Biochemist: What is the target, and where does the binder sit?

Structural biologist: It is a TNT domain-containing protein from Streptomyces. The site combines strands and loops with a short helical stretch, and has charged residues at its edges.

Biochemist: The target sequence is: MGMHLRRRLAVLVAGALFALGGSGTGAVAHAPSAHTAPADGTVASDCPKEDRAAPATMPLDRPPGDRDDFYRGIWQLGPDELPRRGPIGEMLRGYDRTGGMSISAFMRCYWNSDAKNWWYPKAEGFLLDDDDRPIKGKVTLRRGQYVDLFGTGEGRFLAPAGTPYRLRAIPPGNLNTYDKDYPYSYRLYRVGKSFPVDAGPVAAWFGQPGGGLQYVVNAQYFPPTPDRINIPWLLKRGYLERVN

The starting minibinder, of 93 residues, is: MELTESERKEISENGYQVFESLDEDGGKRLRVYLVKGGRVVARVELQFKSPEDYEHAKYMLQFLFELAKSDDEDLEKLFKKLVKKIKKKLKKK

Predicted structure:
Amino acid sequence: MGMHLRRRLAVLVAGALFALGGSGTGAVAHAPSAHTAPADGTVASDCPKEDRAAPATMPLDRPPGDRDDFYRGIWQLGPDELPRRGPIGEMLRGYDRTGGMSISAFMRCYWNSDAKNWWYPKAEGFLLDDDDRPIKGKVTLRRGQYVDLFGTGEGRFLAPAGTPYRLRAIPPGNLNTYDKDYPYSYRLYRVGKSFPVDAGPVAAWFGQPGGGLQYVVNAQYFPPTPDRINIPWLLKRGYLERVN
Amino acid sequence: MELTESERKEISENGYQVFESLDEDGGKRLRVYLVKGGRVVARVELQFKSPEDYEHAKYMLQFLFELAKSDDEDLEKLFKKLVKKIKKKLKKK
């Protein structure tokens, strides 16, 4: 029987869950699309093509800038330089944009040239159990809680503020700046009125480990059920408040 | 390892808890007790060779803390599913 240190452990207290932190989603991603998937026979053999969602229904917008502004001249891979300090720099600690893959292998695996957007994982990116069901539950985000994202702010995906970028399993292009008021597309919110979300760990994707917690806004939790729900819808109604 | 008196008190008041200790070799050991209403409903011990794997597992388990604030889900079942995924990842190392 081994001797173990009696240490004070991380207790579930507000301070133990980093009040500040990182983002949930990139581009406005509707629920997985009902589009007929195109042939994907050009994907590299080590890509998880069977775990893809249907192709995105809208192309990803190119950020402003010249070729030299982007990593290796490829705008999908994000800005050429990433911050090393501050909150965004801390969330990027240990981040490898292509997850150890070569650039060509990464783009062949994850970029859908027909849709001009990424291949995203099925089941809204939730980690799956052995029966291919998402590991998730319903959680109430409470007034005063901080959540964030890297992206346009038009989607349904959020994370506990401060979540490391590699644990979000979103593409490096989500770090592009489209609006100079939101460098690296980082958006931080505070919950203004409590509301329920789907919550669960993110699946590994884009060569990243995933496993960070994501919150997915679900219209069915808001009677009467709106036809479409997104971050702007929540902001207009006071469920979220902009911090930056 | 057994829960301390302080830990039992916190658990009875606030639901689920995550416990951590360092082993004698400087590695990381994470004990997770899933307690509801003062009773242990699930327990696992995970051992890590790298700090990255330890921190990764802690982030994955954060999900359970969020669900513990809600009574809507079968948390023991989700705990078992999540632990299985963590163990599978560690086995690849």

How do they meet?

Structural biologist: All structures and binding effects here are computed, not measured in a laboratory. The binder's second helix lays His56, Tyr59, Met60, Phe63, Glu66 and Leu67 across the site, while lysines on its third helix pair with target Asp129 and Asp130. Each design alters the baseline, meaning the best binder so far.

Biochemist: Does His56→Ile help or hurt?

Structural biologist: Neither, by prediction. Isoleucine still rests against target Leu167 and Pro209 but cannot make histidine's hydrogen bond to the Gly210 backbone. As the binder shifts, its Glu66 leaves target Leu213 and its Glu55 pairs with target Arg166, perhaps compensating. The baseline stands.

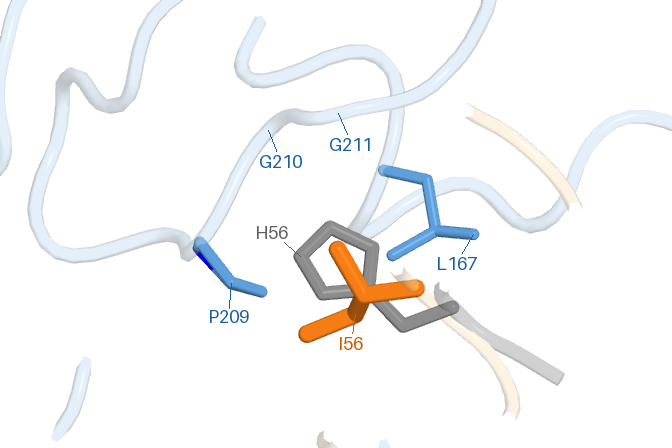
His56→Ile beside target Leu167, Pro209, Gly210 and Gly211, with the old side chain gray, the new one orange and target residues blue. Here and below, any dashes link polar atoms that lie close in one sampled model; a bond that most other predictions lack is treated as absent in the text.

Biochemist: Does Glu7→Ala/Glu24→Arg/Leu67→Tyr weaken or strengthen the grip?

Structural biologist: It greatly weakens the predicted grip, so the changes are dropped. Position 7, in the first helix, loses a glancing contact with target Arg7; loop position 24 has no stable contact either way. Tyr67 keeps leucine's contacts with target Gly137 and Val139 and adds Lys138. The larger ring may unseat the binder from that strand, but no change is isolated.

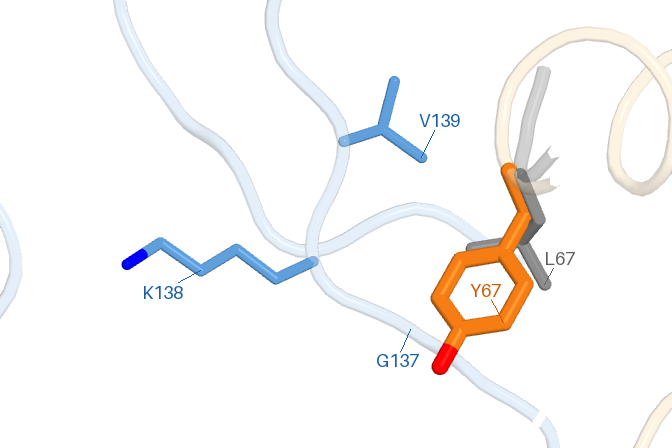
Leu67→Tyr beside target Gly137, Lys138 and Val139.

Biochemist: Does the Phe65→Glu variant hold on more tightly?

Structural biologist: Seemingly yes, in the model. Neither side chain at this second-helix position steadily touches the target, so the effect looks indirect. The binder resettles, bringing its Gln62 against target Leu213, while its Lys69 backbone hydrogen-bonds to target Arg142 and its Ser70 to the target's Thr140 backbone. This becomes the baseline.

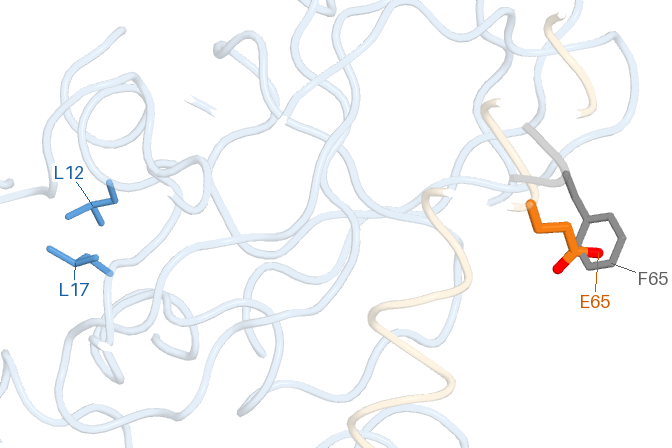
Phe65→Glu with target Leu12 and Leu17.

Biochemist: True or false: Glu55→Ile would cost some binding.

Structural biologist: True, predicted binding is lost, and the baseline stays. Both side chains only graze target Arg166 from the second helix. The binder moves, gaining a backbone hydrogen bond between its Met60 and target Gly211 but losing the bond from its Asp72 to the target's Lys138 backbone. That loss, or removing a negative charge near arginine, might contribute.

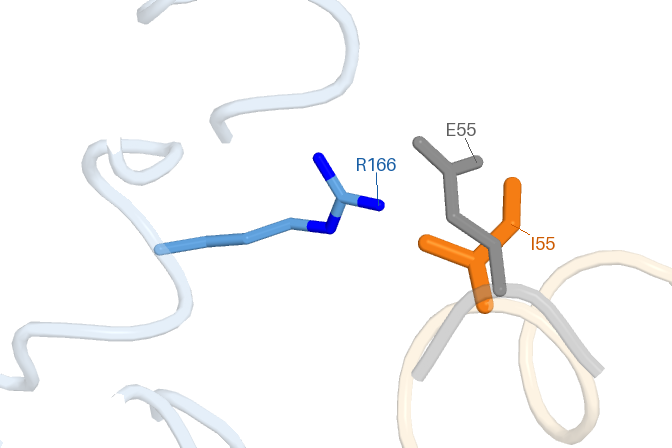
Glu55→Ile beside target Arg166.

Biochemist: If the binder carried Phe63→Val, would binding get stronger?

Structural biologist: No, it is predicted to weaken sharply. From the middle of the second helix, phenylalanine spans target Ile135, Lys136, Ala199, Gly200, Pro201 and Leu213. Valine reaches only Gly200, Pro201 and Leu213, and the recently gained contacts of binder Gln62, Lys69 and Ser70 vanish. This largely nonpolar patch apparently needs the ring's bulk, so Phe63 stays.

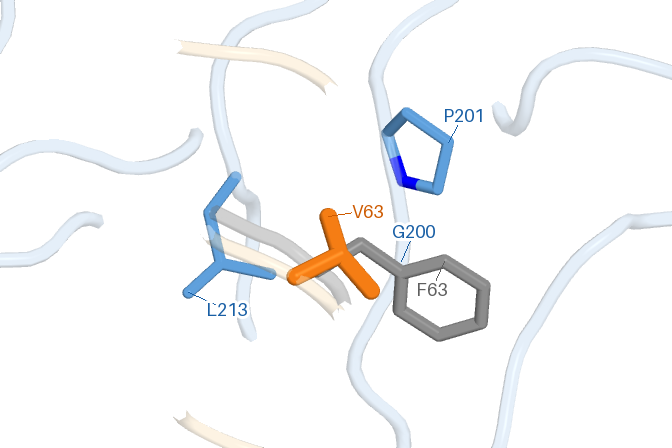
Phe63→Val beside target Gly200, Pro201 and Leu213, with the old binder laid onto the new pose.

Biochemist: What does Glu55→Ile/Asp72→Asn/Val83→Ile do to affinity?

Structural biologist: It raises predicted affinity, and all three changes enter the baseline. Ile55 still skims target Arg166, loop residue Asn72 keeps aspartate's bond to the target's Lys138 backbone, and third-helix position 83 remains out of steady contact. Target Arg142 now forms a salt bridge with binder Glu66 and lies against binder Lys69, losing its bond to that residue's backbone; binder Gln62 leaves target Leu213. Since Glu55→Ile alone is unfavorable, the gain presumably comes from the other changes or the combination.

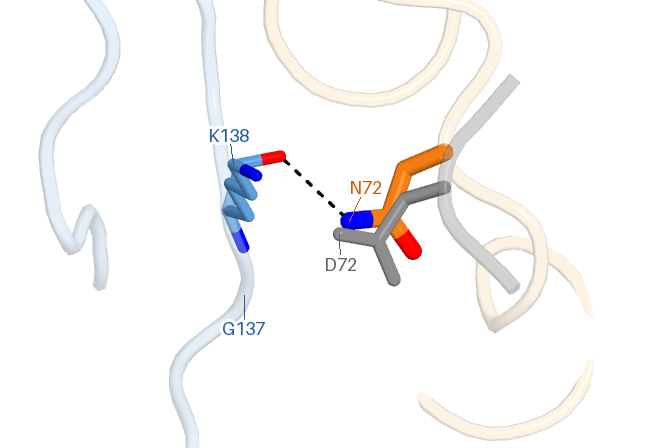
Asp72→Asn beside target Gly137 and Lys138.

Biochemist: Does Lys69→Leu help or hurt?

Structural biologist: Neither, as modelled. Leucine preserves this second-helix contact with target Arg142 without placing two positive charges together. Binder Glu66 gains hydrogen bonds to target Gln145 and Tyr215, but binder Leu82 leaves target Pro201. These effects may cancel, and Lys69 stays.

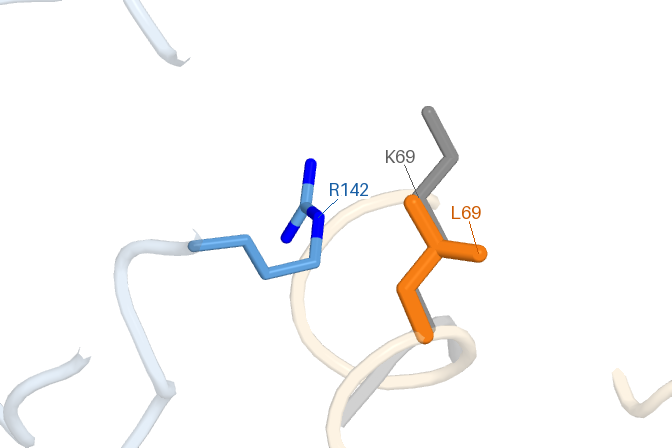
Lys69→Leu beside target Arg142.

Biochemist: Does Ser12→Glu/Tyr33→Ser/Val35→Phe weaken or strengthen the grip?

Structural biologist: Neither; the computed grip is essentially unchanged. Loop position 12 and second-strand positions 33 and 35 make no lasting target contact before or after. A salt bridge from binder Lys88 to target Asp130 disappears at no evident cost. The baseline holds.

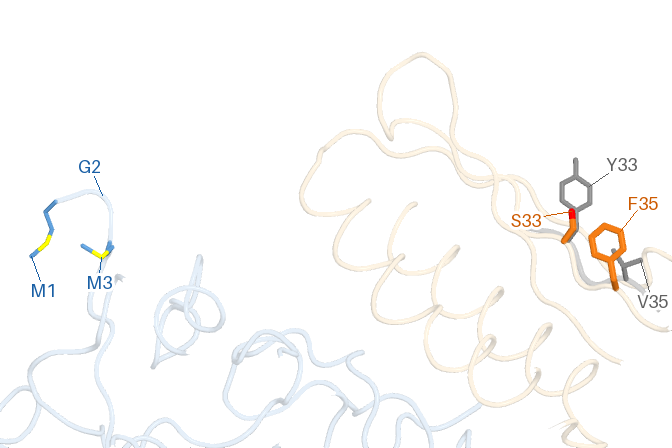
Val35→Phe and Tyr33→Ser with target Met1, Gly2 and Met3.

Biochemist: Does the Gln17→Thr/Phe19→Ile/Val35→Phe variant hold on more tightly?

Structural biologist: Seemingly not; its predicted grip stays similar. These positions lie on the binder's first two strands, where neither old nor new side chains consistently engage the target. None of the changes is kept.

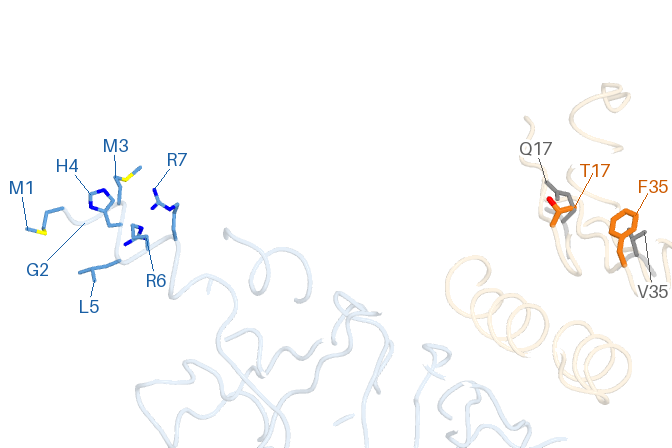
Gln17→Thr and Val35→Phe with target Met1 through Arg7.

Biochemist: True or false: Asn14→Gly/Val35→Phe/Glu73→Lys would cost some binding.

Structural biologist: False; modelled binding is retained, as is the baseline. Loop residue Glu73 touches target Gly137 and Lys138 in the starting design but has no firm contact by now, which may explain why reversing its charge is tolerated. Positions 14 and 35 also stay unengaged.

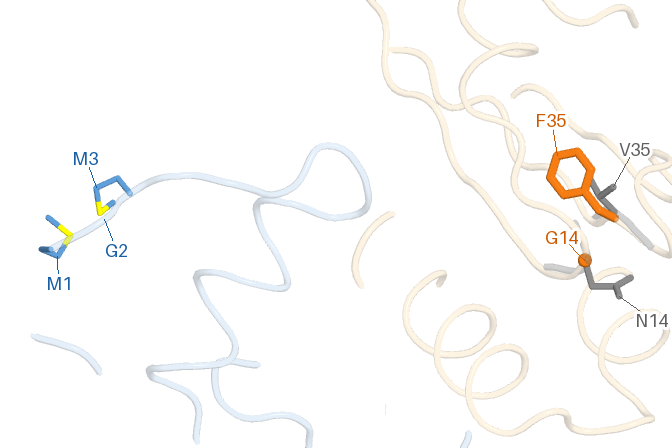
Val35→Phe and Asn14→Gly with target Met1, Gly2 and Met3.

Biochemist: With Val35→Phe/Gly37→Asp/Arg39→Lys, would binding get stronger?

Structural biologist: No, it is expected to stay about the same. These residues, on the second strand and following loop, find no regular target partner in either form. The baseline is unchanged.

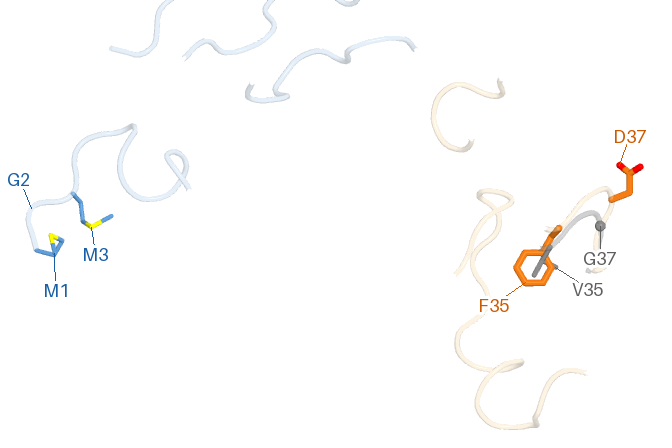
Val35→Phe and Gly37→Asp with target Met1, Gly2 and Met3.

Biochemist: What does Val18→Leu/Tyr33→Ser/Arg39→Lys do to affinity?

Structural biologist: It leaves predicted affinity alone. One strand residue grows, another loses its ring and the loop keeps its positive charge, all outside the interface. Nothing carries forward.

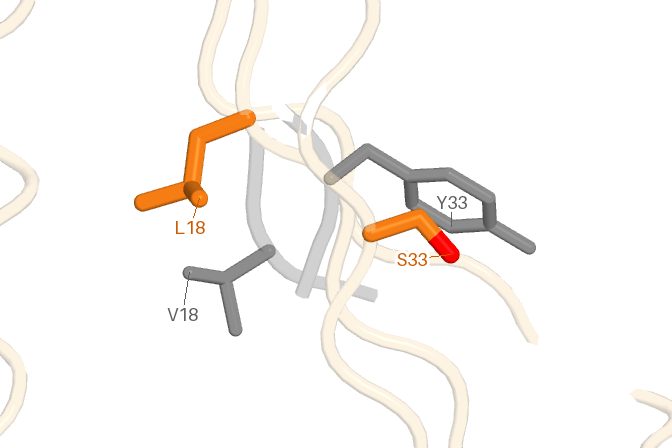
Val18→Leu and Tyr33→Ser, with the old binder laid onto the new pose and no target residue close enough to draw.

Biochemist: Does His56→Tyr help or hurt?

Structural biologist: Neither, the model suggests. Tyrosine trades histidine's contact with target Leu167 and bond to the Gly210 backbone for packing along Pro209, Gly210 and Gly211. Binder Met60 reaches target Pro201, while binder Glu52 loses its salt bridge to target Arg166. As with isoleucine, other contacts may offset the missing hydrogen bond. His56 stays.

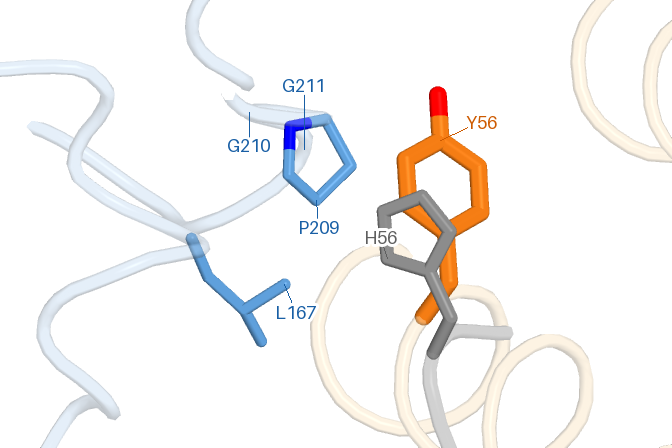
His56→Tyr beside target Leu167, Pro209, Gly210 and Gly211.

Biochemist: Does Glu13→Asn/Val35→Phe/Arg39→Lys weaken or strengthen the grip?

Structural biologist: Neither, by prediction. Loop position 13 loses a charge, but like positions 35 and 39 it has no persistent target contact either way. The baseline remains.

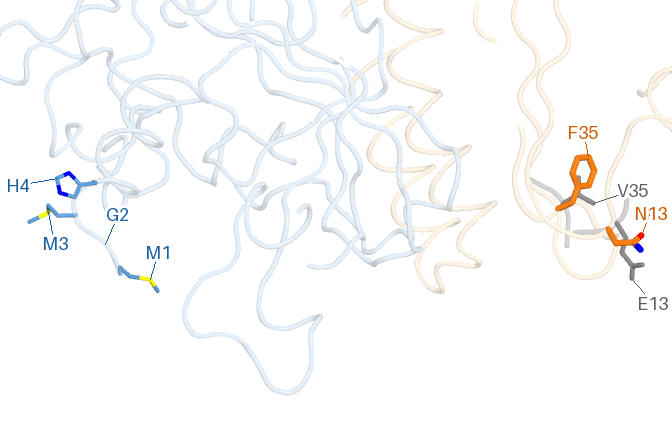
Val35→Phe and Glu13→Asn with target Met1 through His4.

Biochemist: Does the Ser12→Glu/Gln17→Lys/Val35→Phe variant hold on more tightly?

Structural biologist: Seemingly not; the computed grip is similar. The new charges and ring, like the side chains they replace, form no stable target contacts, and they are not adopted.

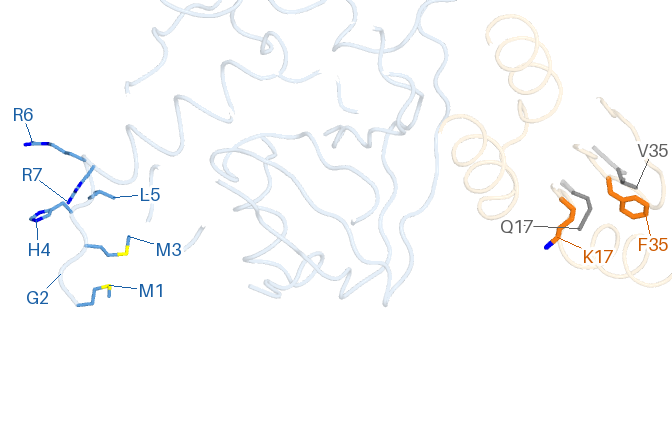
Gln17→Lys and Val35→Phe with target Met1 through Arg7.

Biochemist: Which design is best overall?

Structural biologist: The one carrying Glu55→Ile/Phe65→Glu/Asp72→Asn/Val83→Ile. It is predicted to bind better than the start, with a confidently modelled interface.

Its sequence is: MELTESERKEISENGYQVFESLDEDGGKRLRVYLVKGGRVVARVELQFKSPEDYIHAKYMLQFLEELAKSDNEDLEKLFKKLIKKIKKKLKKK

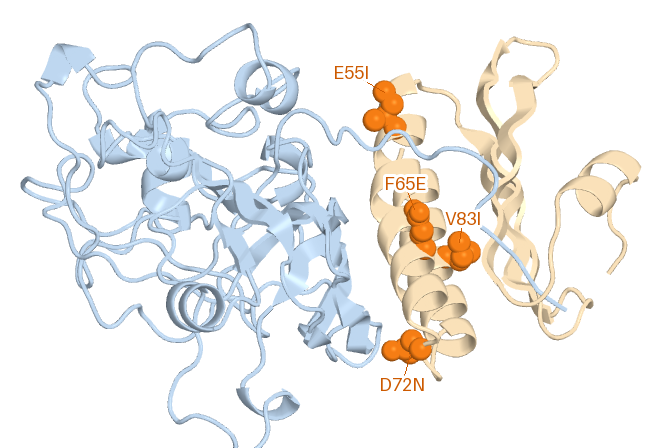
The whole final complex, with the target pale blue, the binder pale orange and side chains that differ from the start as orange spheres.

Biochemist: What does this target want from a binder?

Structural biologist: The predictions favor a helix that sets a large nonpolar ring, Phe63, against the patch around target Ile135, Pro201 and Leu213, flanked by binder Tyr59, Met60 and Leu67. Small polar side chains at binder positions 70 and 72 bond to the target's strand backbone. Complementary charges line the edges: binder Glu52 and Glu66 meet target Arg166 and Arg142, and binder Lys81, Lys84 and Lys88 meet target Asp129 or Asp130.

They also favor glutamate over phenylalanine at 65, despite its lack of steady contact. Position 56 accepts histidine, isoleucine or tyrosine, position 69 accepts lysine or leucine, and the changes on the binder's strands and nearby loops offer little. They argue against shrinking Phe63, against Glu55→Ile without its accompanying changes and, less certainly, against tyrosine at 67.